Researcher: The target is a transcriptional repressor from Puniceicoccales, possibly just one domain of it.
Target sequence: MTQQREVIMSVIEASGRPLTREEIVKLGRQQIARLGSATVDRAIRDLVSNFQLIGVEFPGQPKRYEPPAEYAHPHFICRECEKVYDLPIKMQLPKIEPPVGFDISGGEVIYSGKCPDCR
Starting nanobody, numbered straight along the chain: QVQLVESGGGLVQAGGSLRLSCTASGRTSSIRSMAWFRQAPGKEREFLATVILSDDSTYYMDSVKGRFTISRDKGKNTVYLQMDSLKPEDTAVYYCTARDKRFGPYAYWGQGTQVTVSS

Co-folded model of the target and the binder:
């Protein structure tokens, strides 16, 4: 494992929540001052292709990254600080019948509100 | 539903070594990873190292890599932190923590064990 990949994983594991690329760069630079954005982008791509990270996407939000979970779970976004958290709740998506012509490949449950730090 | 108990802290001279232990009990089959953090007086709690229980992958904060080694004993549900070449700035309360497979954040924390490194 390269130093850069290890720092990225250590930052994510330390935070215990999904992080944006920008957060990974900021926190990683606390460990390696010259950590570049392009280097982080490449390392994230490699970690995702190797199934060490997954992307978490929200409409109108930057993509975030976390280690794969064994079970699907909802996410929570704080409306004040915009941090995202994994909620410890087993998730089931509503059953729907796709309209004609739509091919549904997945879904997501997202909650929003104030996190413990912002309440 | 998971309890973590740290041990092995104490007073040690600079340049010395110490091994911390953390034993997990309860629903330990649900744990994804275990980690060590530390908190020095007046400072924020900081990540040191983690081990992923499914494949024994380890990740370290860059500043402790090479001096600290995380390991585990599968038979005893115990994780260790071997700390070598200790410095006075390593003085802190050391915490064991665990991340659940079905719950996102680090949900389980030990009480902490004091490590004091004298000059």
């Amino acid at each position: 494992m390269t130093q850069q990949r290890e720092v990225i994983m250590s930052v994510i594991e330390a935070s215990g929540r999904p992080l944006t690329r920008e957060e990974i760069v900021k926190l990683g630079r606390q460990q390696i001052a010259r950590l570049g954005s392009a280097t982080v982008d490449r390392a994230i791509r490699d970690l995702v292709s190797n199934f060490q990270l997954i992307g978490v996407e929200f409409p109108g939000q930057p993509k975030r990254y976390e280690p794969p979970a064994e079970y699907a779970h909802p996410h929570f976004i704080c409306r004040e600080c915009e941090k995202v958290y994994d909620l410890p709740i087993k998730m089931q998506l509503p059953k729907i019948e796709p309209p004609v012509g739509f091919d549904i490949s997945g879904g997501e449950v997202i909650y929003s509100g104030k996190c413990p730090d912002c309440r | 539903q998971v309890q973590l108990v740290e041990s092995g802290g104490g007073l040690v001279q600079a340049g010395g070594s110490l091994r911390l232990s953390c034993t997990a009990s309860g629903r330990t089959s649900s744990i994804r990873s275990m980690a060590w953090f530390r908190q020095a007086p007046g400072k924020e709690r900081e990540f040191l190292a983690t081990v992923i229980l499914s494949d024994d992958s380890t990740y370290y904060m860059d500043s402790v890599k090479g001096r600290f080694t995380i390991s585990r004993d599968k038979g005893k549900n115990t994780v260790y932190l071997q700390m070598d070449s200790l410095k006075p700035e390593d003085t802190a309360v050391y915490y064991c923590t665990a991340r659940d497979k079905r719950f996102g954040p680090y949900a389980y924390w030990g009480q902490g064990t004091q490590v004091t490194v004298s000059s």
Structures and outcomes here are all computed, not measured, so the effects we discuss are a model's expectations and may not hold for real binding. The first round makes two replacements in CDR3, P105T and Y106T. How do they fare?

Modeller: Together they are predicted to be strongly harmful, so the incumbent stays as it is. In the starting design, Y106 packs against the target's E13 and its side chain hydrogen-bonds to E13's backbone, while P105 only grazes G16 and D86. With both threonines, the model finds no placement it trusts. Threonine is much smaller than tyrosine and has no ring, which probably costs packing at E13.

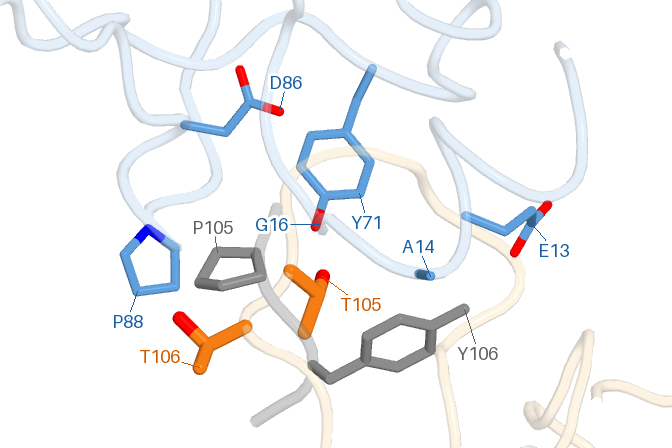
P105T and Y106T near the target's E13, G16 and D86, with the old side chains gray, the new ones orange and the target's residues blue. Throughout, dashed lines are the polar contacts of just the one model drawn; only those that persist from model to model count as bonds in the text.

Researcher: Next, from the same incumbent, I52N in CDR2 with R99Y in CDR3?

Modeller: This pair is also predicted to be severely harmful, and it is dropped. Both original residues sit close to the target's E13 without a firm contact, and R99 also lies near G16. The variant has no reliable pose. One plausible factor is that tyrosine lacks the positive charge arginine holds near acidic E13, but the round can't separate the two replacements.

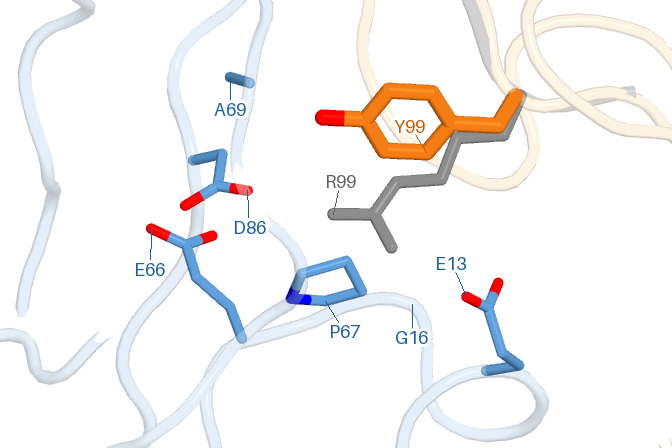
R99Y laid onto the earlier design's pose, near the target's E13, G16 and D86.

Researcher: What about R32K in CDR1 and Y106H in CDR3?

Modeller: Strongly harmful again, by prediction, and the incumbent is unchanged. R32 forms a salt bridge with the target's E13 and packs on P67; Y106 holds E13 as before. The model can't place the variant with confidence. Lysine keeps the positive charge and histidine keeps a ring, so the contacts don't make clear why the pair fails.

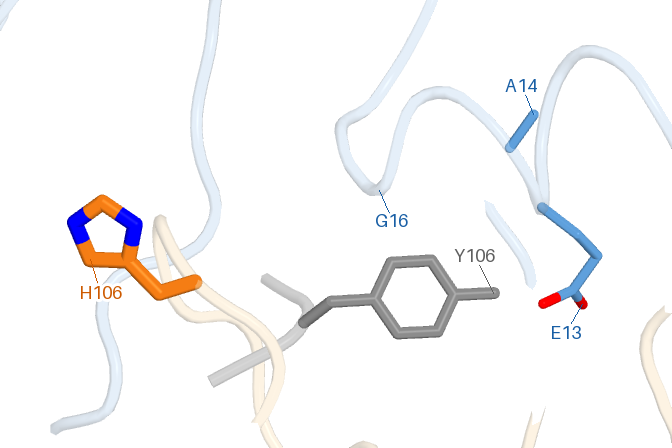
Y106H laid onto the earlier design's pose, near the target's E13, A14 and G16.

Researcher: And S57K in CDR2 with R102Y in CDR3?

Modeller: That combination is predicted to be helpful, and it becomes the incumbent. S57 has no steady contact, and K57 merely brushes the target's Q52. At 102, arginine packs on Y71, whereas tyrosine packs on P88. An aromatic ring suits a proline surface, which may contribute. Elsewhere, R99 gains a side-chain hydrogen bond to E13's backbone, M61 packs on Q31, and Y106 reaches A14.

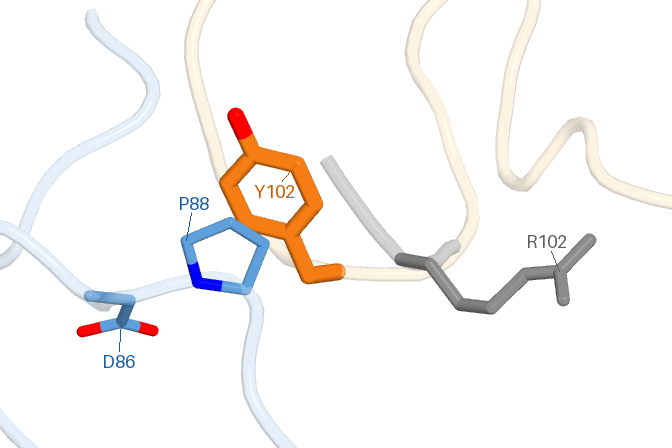
R102Y, with the old binder laid onto the new pose, beside the target's D86 and P88.

Researcher: Now four at once: R32I, I52E, R99G and F103D. What happens?

Modeller: The set is predicted to be strongly harmful and isn't kept. R32 and R99 both form salt bridges with the target's E13, and F103 packs across I12, E13, G16, R17, E66 and P67. No dependable pose survives. The likely trouble is charge: two positive partners for E13 vanish while two acidic side chains arrive, one of them at I52, close to E13 itself.

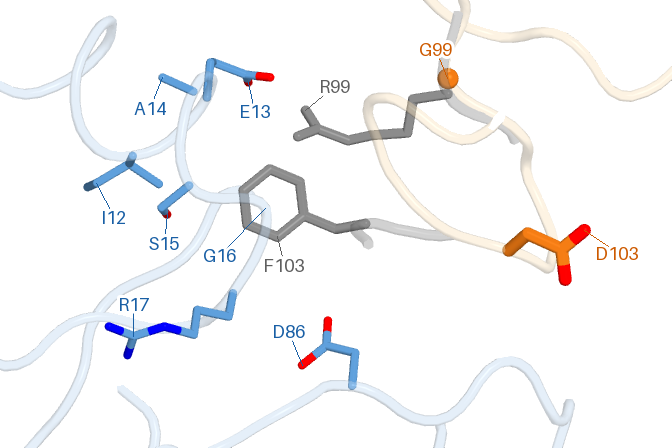
R99G and F103D laid onto the earlier design's pose, near the target's E13, G16 and R17.

Researcher: F103Y and Y106L, both in CDR3?

Modeller: They are predicted to be severely harmful, so the incumbent holds. F103Y keeps the ring and adds a hydroxyl; Y106L removes both ring and hydroxyl. The model loses its confident placement. Leucine can't make the side-chain hydrogen bond that Y106 gives E13's backbone, which may matter, though neither replacement is tested alone.

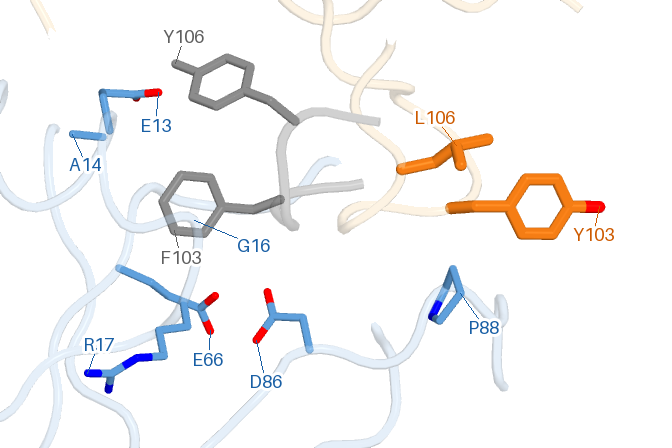
F103Y and Y106L laid onto the earlier design's pose, near the target's E13, A14 and R17.

Researcher: What do D55N in CDR2 and Y102R, P105L and Y106A in CDR3 do?

Modeller: As a group they are predicted to be harmful, though less drastically, and they are not carried forward. Here the model does give a pose, but a shifted one. L105 packs on the target's I12, G16, R17, E66 and P67, and R102 pairs backbone to backbone with E70 and Y71. Against that, A106 loses the hydrogen bond to E13 and packs on P88 instead. D55 and N55 both lack steady contacts. The small, nonpolar alanine is a possible weak point, since new contacts elsewhere don't rescue the design.

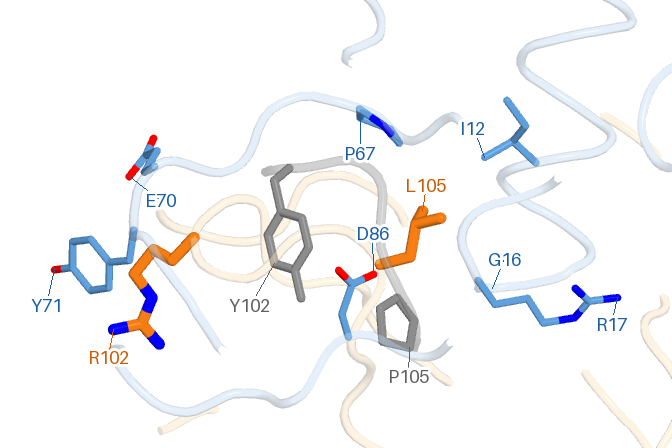
Y102R and P105L, with the old binder laid onto the new pose, near the target's I12, R17, E70 and Y71.

Researcher: D100M and F103N, again in CDR3?

Modeller: This round is predicted to be helpful, and both replacements enter the incumbent. Position 100 has no steady contact either way. F103 gives up its broad packing; N103 instead hydrogen-bonds through its side chain to the backbone of the target's P67 and packs on A69 and D86. Asparagine's polar side chain probably suits that exposed backbone. R99 also packs on G16, while Y60's backbone hydrogen bond moves from E6 to S10.

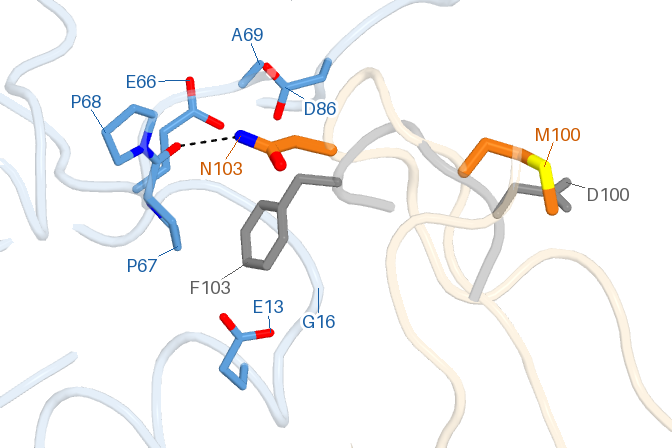
D100M and F103N near the target's P67, A69 and D86.

Researcher: From there, K57R in CDR2 with R99A, Y102E and N103F in CDR3?

Modeller: Predicted to be strongly harmful, so all four are discarded. K57 has no steady contact now. R99 bridges to the target's E13, Y102 packs on H73, D86, L87 and P88, and N103 holds P67. The variant has no trusted pose. R99A removes a positive charge facing E13, and that is a reasonable suspect among several.

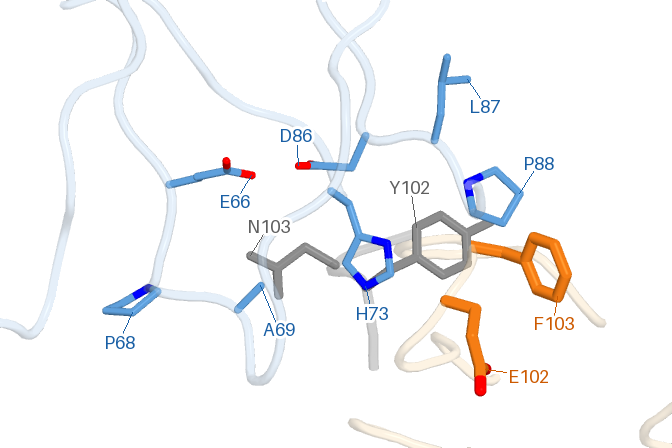
Y102E and N103F laid onto the earlier design's pose, near the target's H73, D86 and P88.

Researcher: M100D, Y102R, N103F and A107L, all in CDR3?

Modeller: Overall they are predicted to be harmless, with no real gain or loss, so the incumbent stays. R102 packs on the target's Y71 and pairs with E70 and Y71 through its backbone. F103 packs on Y71, H73, P88, I89 and K90, and L107 adds packing on P88. The price is N103's hydrogen bond to P67 and K101's salt bridge with E70. Added nonpolar packing may offset those lost polar contacts.

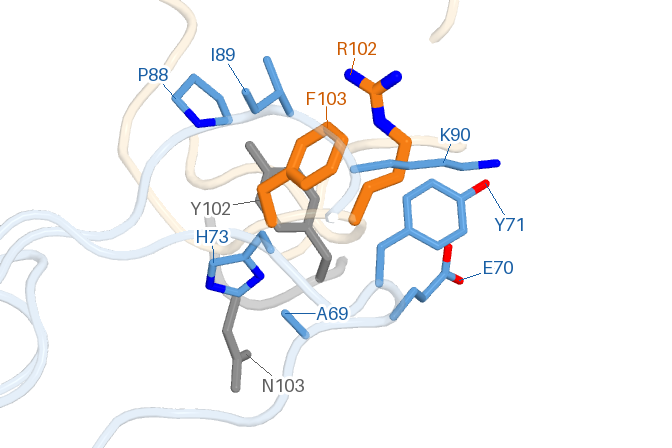
Y102R and N103F, with the old binder laid onto the new pose, near the target's Y71, H73 and P88.

Researcher: Y59K in CDR2, with R99Q, G104N and P105Y in CDR3?

Modeller: The prediction is strongly harmful, and nothing is kept. Y59 packs on the target's M9, S10 and E13; R99 bridges to E13; G104 and P105 sit lightly against G16. No confident pose remains. R99Q keeps polarity but loses the charge opposite E13, which may be part of the problem.

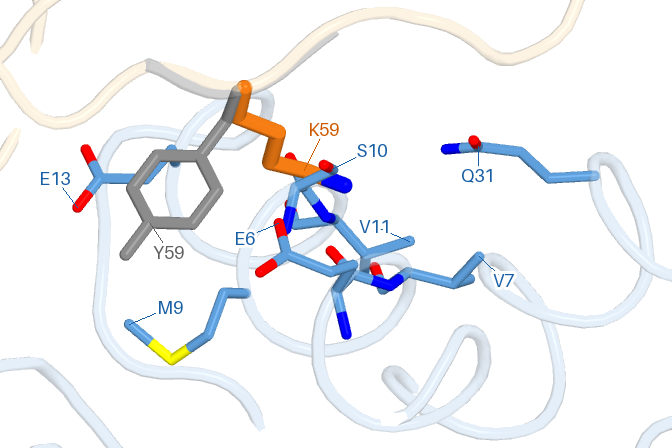
Y59K laid onto the earlier design's pose, near the target's M9, S10 and E13.

Researcher: Y59F, R99P, G104E and Y106Q?

Modeller: These too are predicted to be severely harmful, leaving the incumbent in place. Y59F is the mildest, losing only a hydroxyl. R99P removes the charge that meets the target's E13, and Y106Q removes a ring that packs on A14 and G16. The model can't settle on a binding pose, and losing R99's charge is again a fair suspicion rather than a finding.

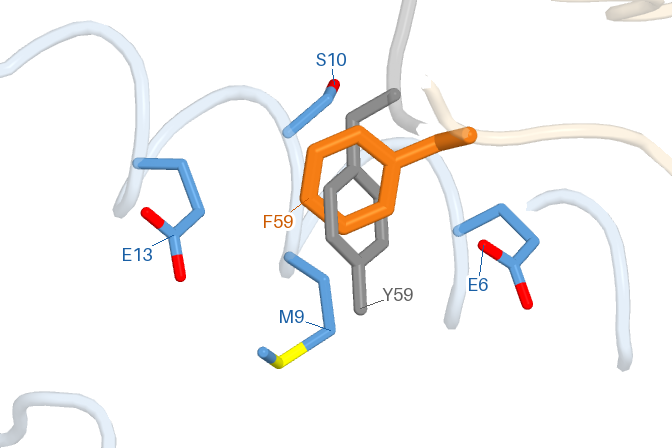
Y59F near the target's M9, S10 and E13.

Researcher: L53W in CDR2, with N103F, P105M and A107L in CDR3?

Modeller: Predicted to be strongly harmful, so they are left out, even though a pose can be described. F103 packs on the target's H73, P88, I89 and K90, and M105 and L107 both reach P88. W53, like L53, touches nothing steadily. N103's bond to P67 and K101's salt bridge with E70 disappear, but the harmless M100D round loses those as well. The contacts therefore don't explain this result.

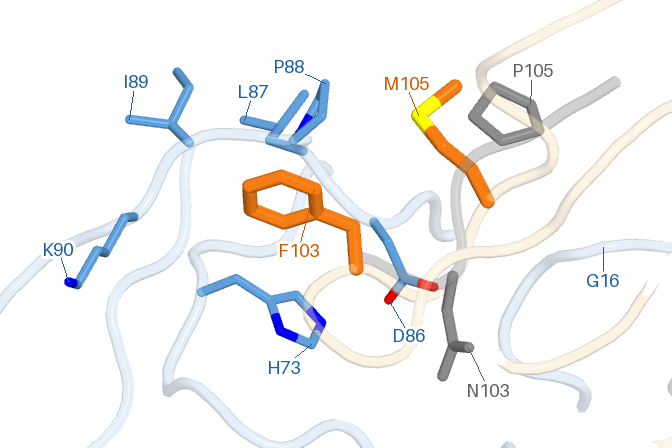
N103F and P105M near the target's H73, P88 and I89.

Researcher: Y59L in CDR2 and K101V in CDR3?

Modeller: The pair is predicted to be strongly harmful and goes no further. L59 still packs on the target's M9 and E13 but no longer on S10. V101 only skims A69 and E70, where K101 packs on E70 and forms a salt bridge with it. Valine has no charge to offer E70, a likely contributor, though Y59L may share the blame.

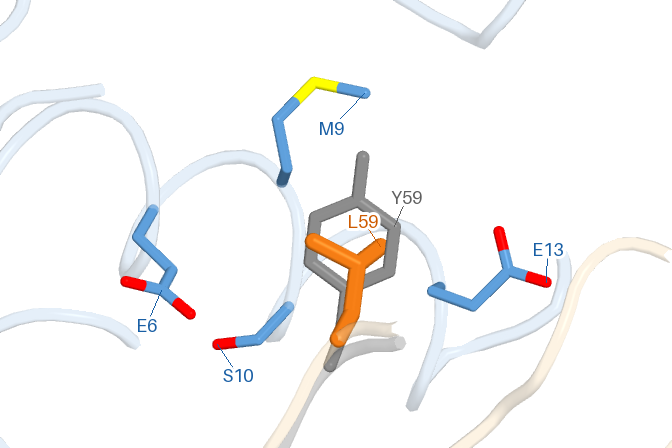
Y59L near the target's M9, S10 and E13.

Researcher: R32K in CDR1 with Y102R, N103M and P105R in CDR3?

Modeller: Strongly harmful, according to the prediction, and the incumbent survives. R32's salt bridge with the target's E13, Y102's packing around P88 and N103's bond to P67 are all put at risk, and no reliable pose emerges. R32K keeps its charge, and Y102R appears in a harmless round, so the cause stays open.

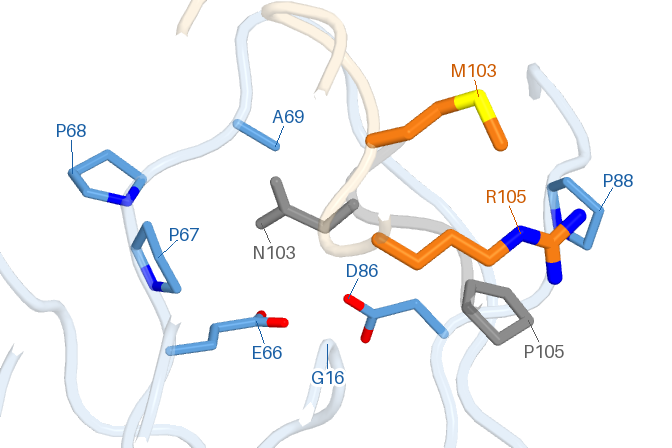
N103M and P105R near the target's G16, P67 and D86.

Researcher: S29D and S30D in CDR1, with M100D and A107L in CDR3?

Modeller: Together they are predicted to be helpful, and they join the incumbent. D30 hydrogen-bonds to the target's Y71 and packs on it, where S30 has no steady contact. D29 brushes Y71, while D100 and L107 brush P88. K101 gains backbone pairing with E70 and Y71, although Y102 loses packing on D86 and L87. Aspartate's polar side chain seems a good match for Y71, but the round doesn't isolate it.

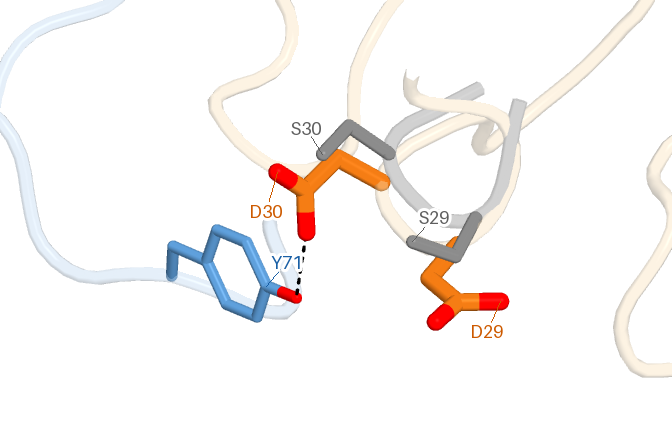
S29D and S30D beside the target's Y71.

Researcher: Which design is best overall?

Modeller: The current incumbent, which is predicted to be far better than the start. It differs by S29D, S30D, S57K, R102Y, F103N and A107L; position 100 is back to its original aspartate.
Final design: QVQLVESGGGLVQAGGSLRLSCTASGRTDDIRSMAWFRQAPGKEREFLATVILSDDKTYYMDSVKGRFTISRDKGKNTVYLQMDSLKPEDTAVYYCTARDKYNGPYLYWGQGTQVTVSS

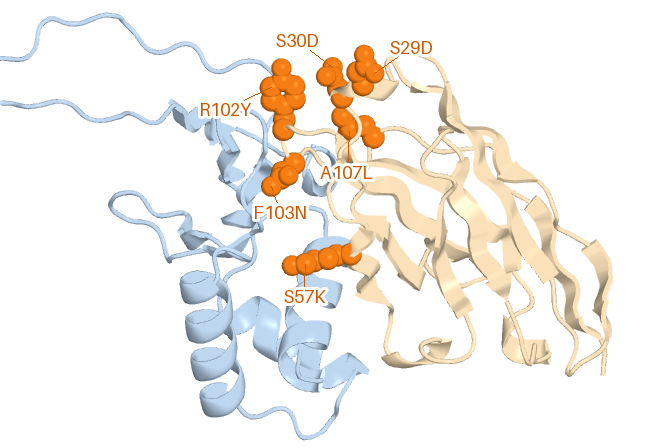
The whole final complex, with the target pale blue, the binder pale orange and the side chains that differ from the start as orange spheres.

Researcher: What does this target want from a binder?

Modeller: The predictions favor positive charge around the target's E13, supplied by R32 and R99. Every replacement tried at either position falls in a strongly harmful round, even R32K, so arginine looks the safer choice. Y106 should keep its ring and hydroxyl to pack near E13 and bond to its backbone; all its substitutes appear in harmful rounds. Y59 is best left as tyrosine against M9 and S10. K101 suits acidic E70, though one harmless round does without that salt bridge.

Around P88 and H73, an aromatic Y102 is favored, with arginine tolerated in one combination. N103 suits the backbone at P67, yet phenylalanine also passes once. A polar, acidic D30 looks useful beside Y71.

What to avoid is acidic or uncharged side chains facing E13, and changes to P105 or G104, which never appear in a successful round. Since nearly everything is tested in combination, these are leanings, not proofs for single residues. Extra contacts alone are no guarantee either: the L53W round gains packing and is still predicted to be strongly harmful.